# Fitting a nanobody to a DUF1902 protein

The target is a DUF1902 domain-containing protein. Its site spans several strands and neighbouring helices and loops, mixing hydrophobic side chains with many acidic ones.

Target sequence: MFKPSVLKFANPFNVEVCHDQEENVWVAQCDDLGLVTEAETYEELTERVWEIAPDLFEMNGFIGNPARIRLSFTQEQSYQDRIAL

Starting nanobody: QVQLQESGGGLVQPGSSLRLSCAASGFPFDFYAMHWVRQAPGKGPEWVSIINAKGSKTNYATSVKGRFSISRDNPSKTLYLQMNSLRPEDSAVYYCARQRPGYNFNNLGLDSLDYRGQGTQVTVSS

The predicted pose of the binder on its target:
Amino acid sequence: MFKPSVLKFANPFNVEVCHDQEENVWVAQCDDLGLVTEAETYEELTERVWEIAPDLFEMNGFIGNPARIRLSFTQEQSYQDRIAL
Amino acid sequence: QVQLQESGGGLVQPGSSLRLSCAASGFPFDFYAMHWVRQAPGKGPEWVSIINAKGSKTNYATSVKGRFSISRDNPSKTLYLQMNSLRPEDSAVYYCARQRPGYNFNNLGLDSLDYRGQGTQVTVSS
């Protein structure tokens, strides 16, 4: 099977997400962008990530249009994480 | 509750090496970029180094580049600073510090930090 990644877009930045149960906040980080942020809900977290990621793209010296960046959000959950929600 | 505890400082001669450690707890350590900062008596704080959450990217103040090496061990929630070729001007209290949520990785200013430990004293004297 053929994957046309080189034909269309830069690879997305991977934003990792977890829930900090001690502080009861959602936390996101992206090493390539030097991004770390937190919010009370997952929805607020994604909004905040999108507010700052284009600026971090420019500040970290990436070449390209910040308005065209792509983000992939990844969260690993366990059964215990799920039932604690 | 976020806790950071530095150790490994001491009194050494110029040209010596020291390795500082910082034990972290109370937050998902592997999600946060971490910093070392230092403060000499009577001076303002000085940023020293940063390492990203995964430990794959580092940066240093020009005054220490080539001599200091920041590292981390995420399973043990520990941050390190290897200091080689120490000079008298490196004398300071050294603090580990956590990256403030909502700031970028390339911000080398002190206002990008939210928590620090109590510090460990490094004195380089002939």

All structures and outcomes here are predicted by a model, and none comes from an experiment. Numbering runs sequentially along each chain rather than by an antibody scheme, and residues are the nanobody's unless marked as the target's.

At the start, the CDR1 loop lies across the target's strands, CDR2 sits by target D31, and CDR3 meets target V36 to E38. Each step is compared with the baseline, the best design up to that point.

## The three binding loops

Problem 1. What happens when each loop takes a mutation: F31A in CDR1, N52H in CDR2 and N106F in CDR3?

Solution. The combination is expected to hurt, and the baseline stays. F31 rests on target E16, V17, C18, V27 and Q29, a surface alanine is probably too small to cover. The variant cannot be placed reliably, however, and any of the three mutations could contribute.

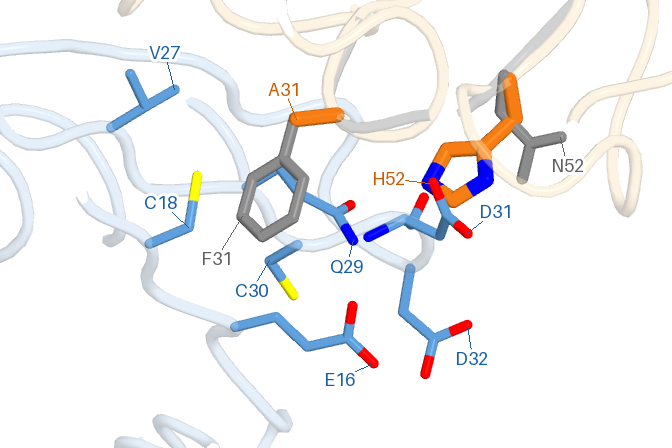
F31A and N52H overlaid on the earlier pose near target C18, V27 and D31, with old side chains gray, new ones orange and target residues blue. These views use one predicted model apiece and draw its polar contacts as dashes; the discussion ignores those that don't recur across predictions.

Problem 2. Suppose N106F comes with P28I in CDR1 instead. How does that fare?

Solution. This pair is also expected to hurt and is dropped. P28 lies against target C18 and D20, while N106 grazes target M59 and N60. With no dependable pose for the variant, the contacts cannot tell us why.

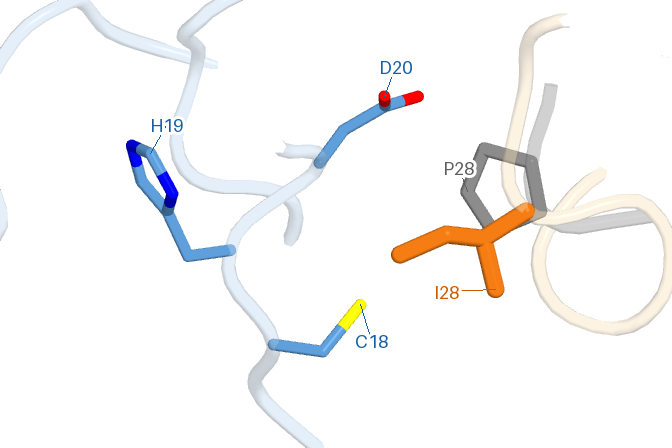
P28I beside target C18, H19 and D20.

Problem 3. What about Y32R in CDR1, together with N52S and N106Q?

Solution. They are expected to help greatly, and all three enter the baseline. S52 hydrogen-bonds to target D31, where asparagine only made contact, and S56 gains bonds to the same aspartate. The longer Q106 reaches target M59 and hydrogen-bonds to target N60. R32 gives up tyrosine's packing on target V27 and V36, so the new polar bonds seem the likelier source of the gain.

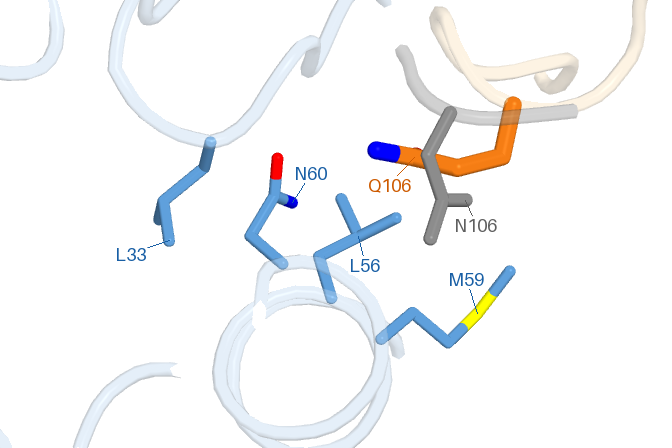
N106Q among target L33, L56, M59 and N60.

## CDR2 and the CDR3 backbone

Problem 4. What does an aromatic ring do in CDR2, as A53Y?

Solution. It is expected to hurt badly, so alanine stays. A53 fits against target Q29 while its backbone bonds to target D31. Tyrosine yields no trustworthy pose, perhaps because the loop lies too close to the target to admit a ring.

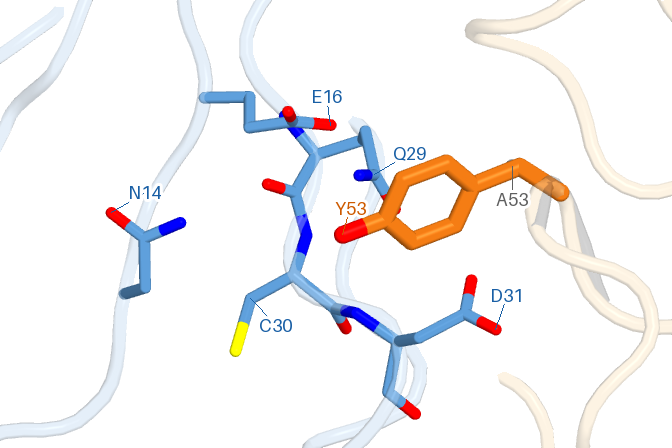
A53Y overlaid on the earlier pose near target E16, Q29 and D31.

Problem 5. And if CDR3 sheds two rings, through Y103N and F105M?

Solution. We expect this to hurt considerably, and keep neither. Y103 only brushes target V36, but F105 presses on target G34 and shares a backbone hydrogen bond with it. The rings may hold the loop in shape, though the variant has no reliable pose to confirm that.

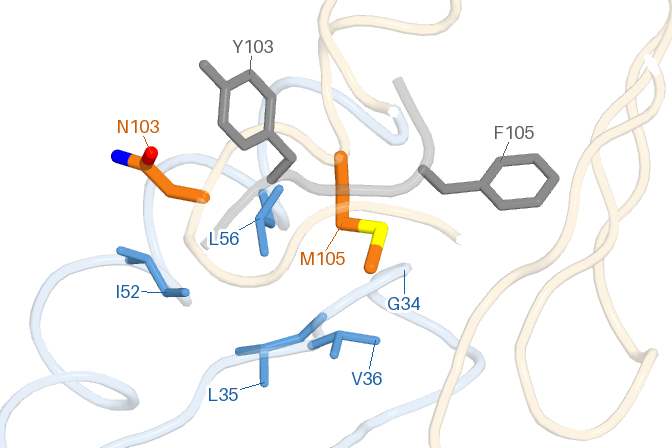
Y103N and F105M near target G34, V36 and L56.

Problem 6. What follows from S52N alone, restoring the starting residue?

Solution. The reversal is expected to hurt sharply, so serine remains. S52 bonds to target D31, and with asparagine the complex becomes uncertain. This isolates one mutation from step 3 and suggests that a short hydroxyl side chain suits the carboxylate better than a bulkier amide.

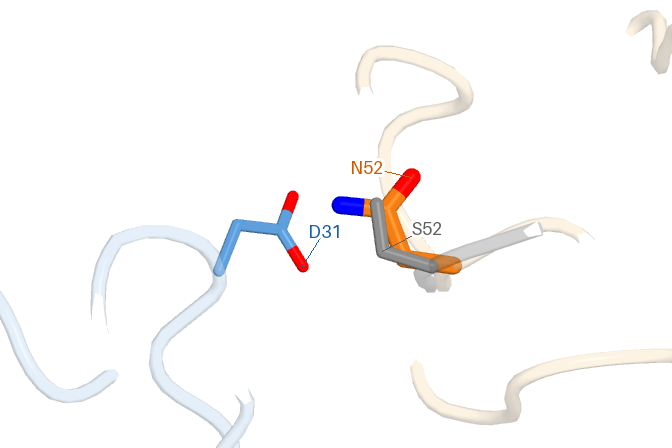
S52N next to target D31.

## Loop contacts with the target's strands and helices

Problem 7. How does the design respond to a longer, polar side chain in CDR1, A33Q?

Solution. Glutamine is expected to help, and joins the baseline. Alanine hardly reaches target V36, whereas Q33 lies against it, plausibly filling a gap. Elsewhere, K57 gains a hydrogen bond to target N60.

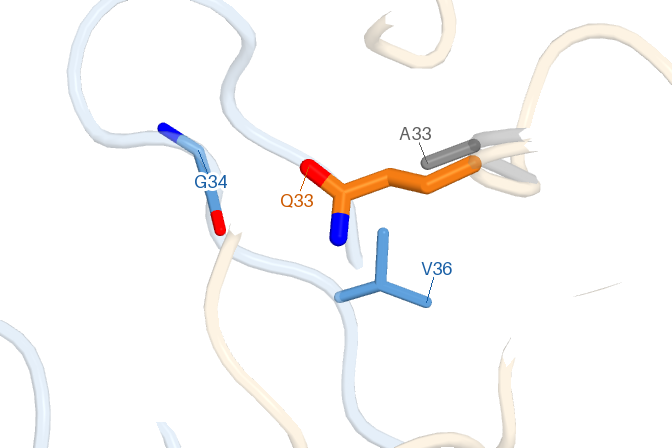
A33Q beside target G34 and V36.

Problem 8. What does an extra methyl group do in CDR2, as S56T?

Solution. Little difference is expected, and the baseline keeps serine. Threonine preserves the backbone and side-chain bonds to target D31 and adds some packing there. The hydroxyl the two residues share probably matters more than the methyl.

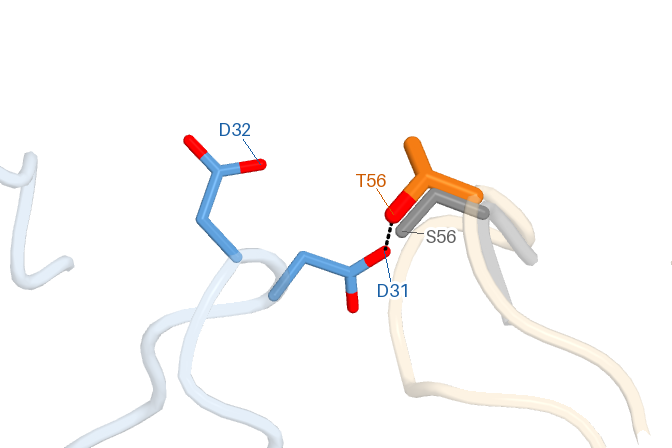
S56T beside target D31 and D32.

Problem 9. What about G26A, at the start of CDR1?

Solution. The mutation is expected to be neutral and is not adopted. Both residues merely skim target E22. Q1 loses its backbone bond to that glutamate, at no apparent cost.

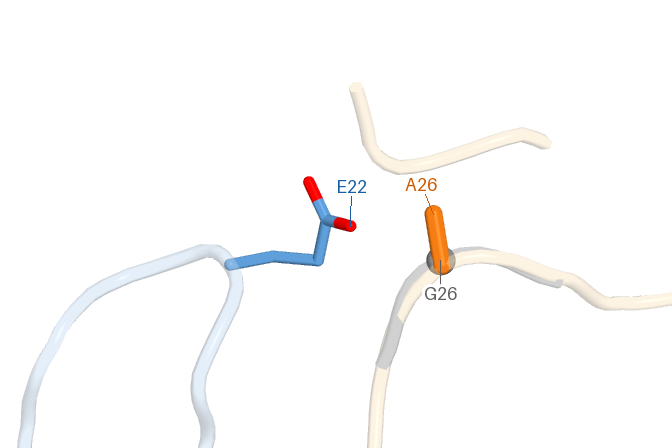
G26A near target E22.

Problem 10. Now take D30I in CDR1, K57S in CDR2 and G102T in CDR3. Which way does it go?

Solution. Together they are expected to hurt severely, and are discarded. D30 is marginal to the interface, but K57 contacts target D32 and N60, and G102 pairs backbone to backbone with target V36. Serine may fall short, or threonine may crowd that pairing; without a credible pose we cannot decide.

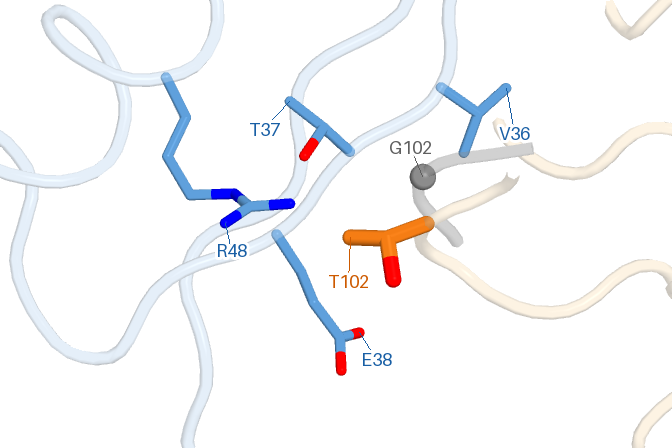
G102T overlaid on the earlier pose near target V36, T37 and E38.

Problem 11. What if the mutations are D30T and K57R?

Solution. These are expected to hurt a great deal, leaving the baseline unchanged. T30, like aspartate, scarcely meets target Q29. R57 keeps the bond to target N60 and adds one to the backbone of target D32, but G55 loses its backbone bond to target D31. CDR2 may be disturbed, although the contacts hardly explain so large a drop.

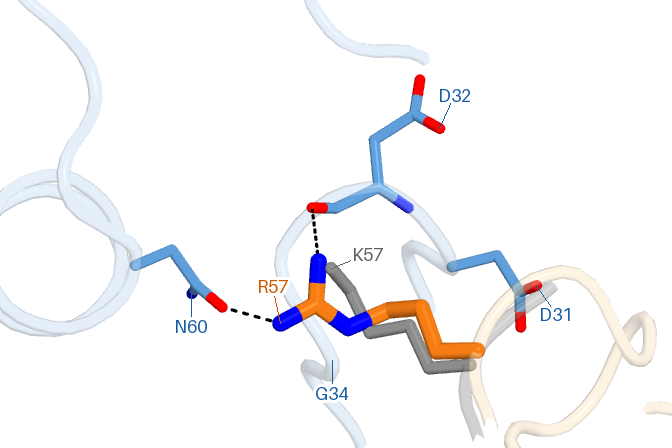
K57R among target D31, D32, G34 and N60.

## CDR1 and its neighbouring loops

Problem 12. What comes of P28L in CDR1 with N104G in CDR3?

Solution. The pair is expected to help, and both are carried forward. L28 still covers target C18 and D20 and adds a backbone bond to the latter, plausibly because leucine has the amide hydrogen that proline lacks. G26 and F27 take over from Q1 in bonding to target E22, and F27 meets target E23. G104 loses most of asparagine's contact with target L56. Neither mutation can be credited alone.

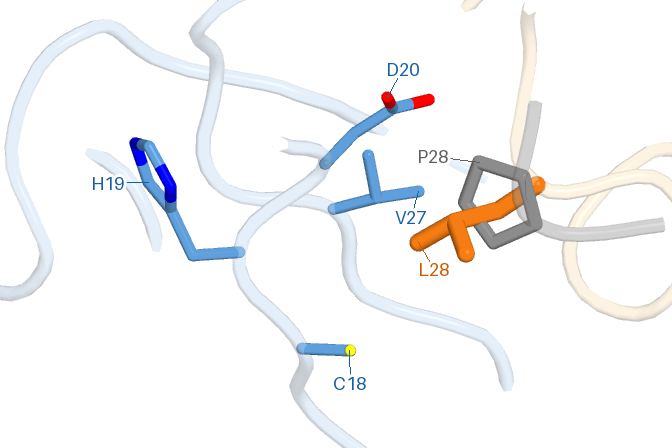
P28L beside target C18, D20 and V27.

Problem 13. How does a charge reversal, R32D, fare alongside A53Y?

Solution. It is expected to hurt heavily in this pairing, and neither is kept. In the current baseline, R32 forms salt bridges with target E23 and E38, which would probably repel aspartate. Yet the variant has no clear pose, and A53Y could account for the drop by itself, as step 4 shows.

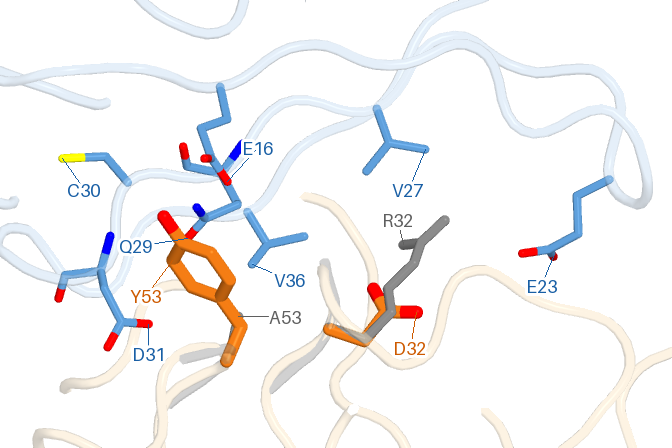
R32D and A53Y overlaid on the earlier pose near target E23, Q29 and D31.

Problem 14. What do L28V, R32K and G102A do together?

Solution. Conservative as they look, they are expected to hurt greatly and are rejected. V28 retains leucine's contacts, but K32 bridges only to target E38, losing target E23 and V27. A102 loses the backbone pairing with target V36, and CDR1 loses bonds to target E22 and G34. Arginine's reach and glycine's flexibility may both matter.

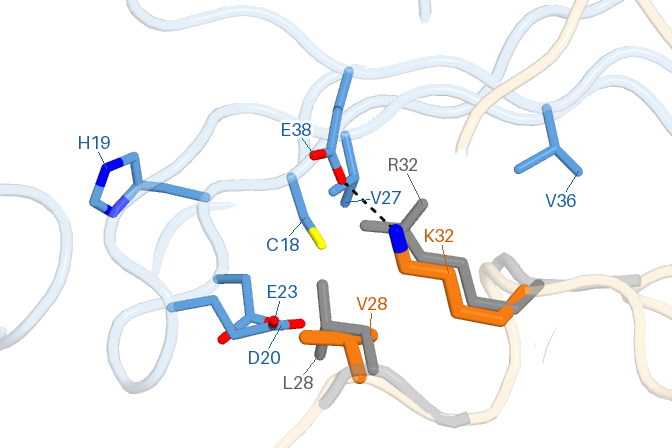
L28V and R32K near target C18, D20, E23 and E38.

Problem 15. What happens when D30G accompanies S52N?

Solution. We expect them to hurt, so the baseline holds. G30 has no lasting contact, and N52 lacks serine's hydrogen bond to target D31. A53 and G55 lose their backbone bonds there too, suggesting that serine helps seat the whole loop.

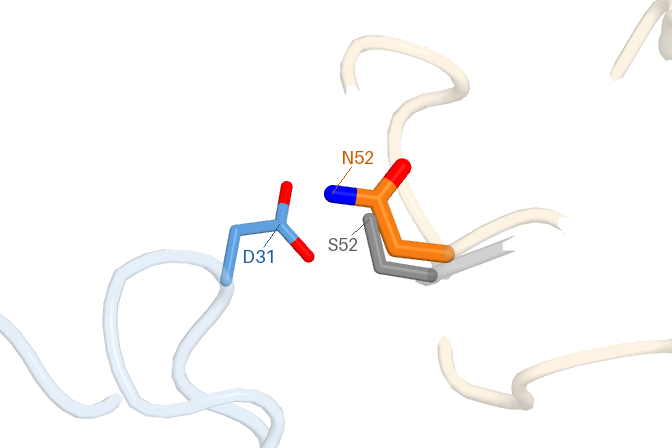
S52N beside target D31.

Problem 16. What is the effect of lengthening an acid in CDR3, D111E?

Solution. It is expected neither to help nor to hurt, and aspartate stays. Neither side chain keeps in touch with the target and the charge is the same, which probably explains the tie.

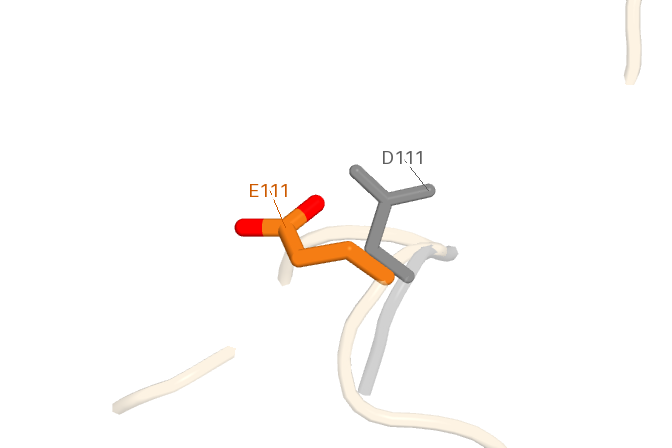
D111E, with no target residue near enough to draw.

Problem 17. How do L28N and D30E play out in CDR1?

Solution. They are expected to hurt substantially, and are set aside. Polar asparagine may be a poor substitute for leucine against target C18. No convincing pose emerges, so the part played by E30 remains open.

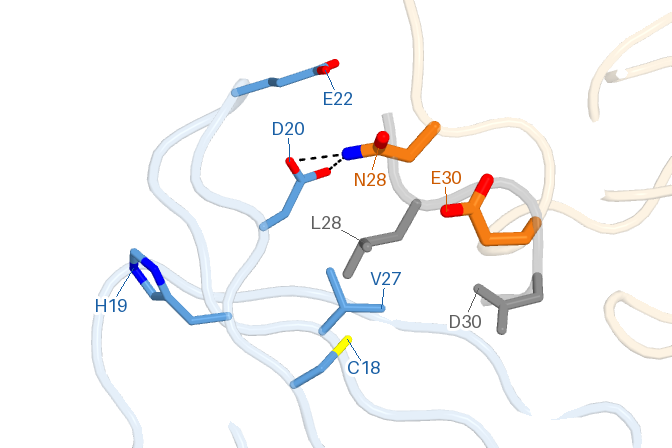
L28N and D30E near target C18, D20 and E22.

Problem 18. What if F31L is combined with A53Q in CDR2?

Solution. This step is expected to hurt badly and is not retained. Leucine may cover the target's strands less fully than a flat ring, and glutamine may crowd target Q29. Both ideas are tentative, since the variant's placement is uncertain.

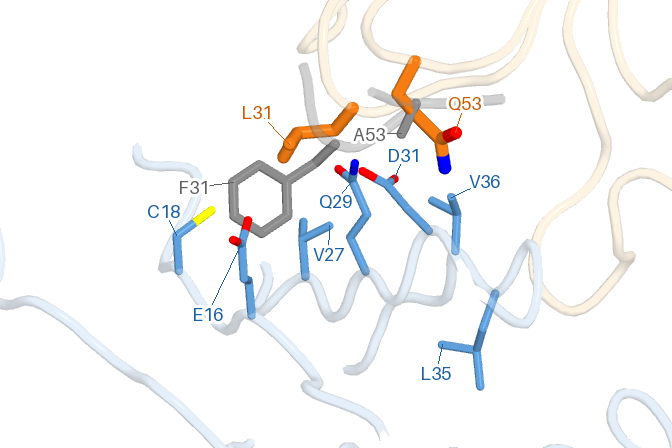
F31L and A53Q near target C18, V27, Q29 and D31.

Problem 19. And F31L with G104I in CDR3?

Solution. Again we expect the pair to hurt severely, and the baseline stands. G104 only grazes target G34 and L56, but a branched residue could strain its loop. Every variant lacking F31 fares worse and has no firm pose, which points to the ring, although no step changes it alone.

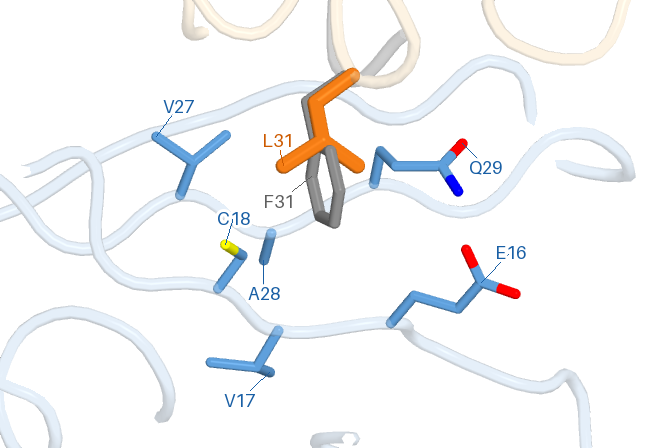
F31L against target E16, V17, C18, V27 and Q29.

## The whole interface

The best design comes from step 12 and carries P28L, Y32R, A33Q, N52S, N104G and N106Q. Together, these are expected to help greatly relative to the start.

Final nanobody: QVQLQESGGGLVQPGSSLRLSCAASGFLFDFRQMHWVRQAPGKGPEWVSIISAKGSKTNYATSVKGRFSISRDNPSKTLYLQMNSLRPEDSAVYYCARQRPGYGFQNLGLDSLDYRGQGTQVTVSS

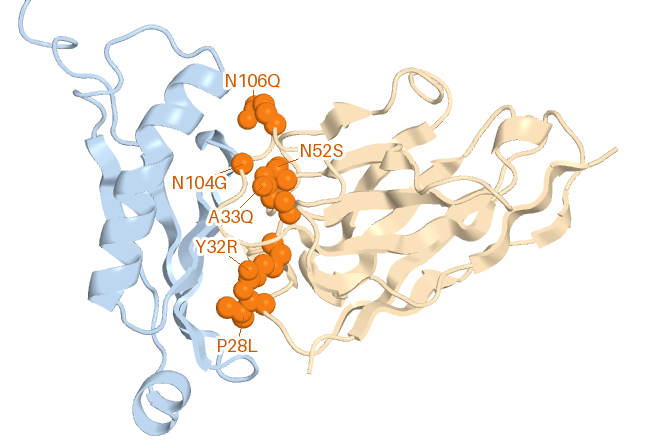
The final complex, with the target pale blue, the nanobody pale orange and side chains that differ from the start as orange spheres.

What does this target want from a binder? In CDR1, the predictions favor hydrophobic cover for target C18 and V27, supplied by L28 and the aromatic F31. They also favor R32 bridging target E23 and E38, and Q33 reaching target G34 and V36.

In CDR2, they favor small residues that bring hydroxyls and backbone close to target D31: S52, A53, and serine or threonine at 56. Beside them, K54 pairs with target E16, and K57 reaches target D32 and N60. In CDR3, the favored design pairs the backbones of G102 and F105 with target V36 and G34, while the amide of Q106 bonds to target N60.

The clearest things to avoid are a bulky ring at nanobody position 53 and asparagine at 52. Less certainly, because those mutations come in groups, the predictions also argue against replacing F31, R32, K57 or G102, or removing the rings of Y103 and F105.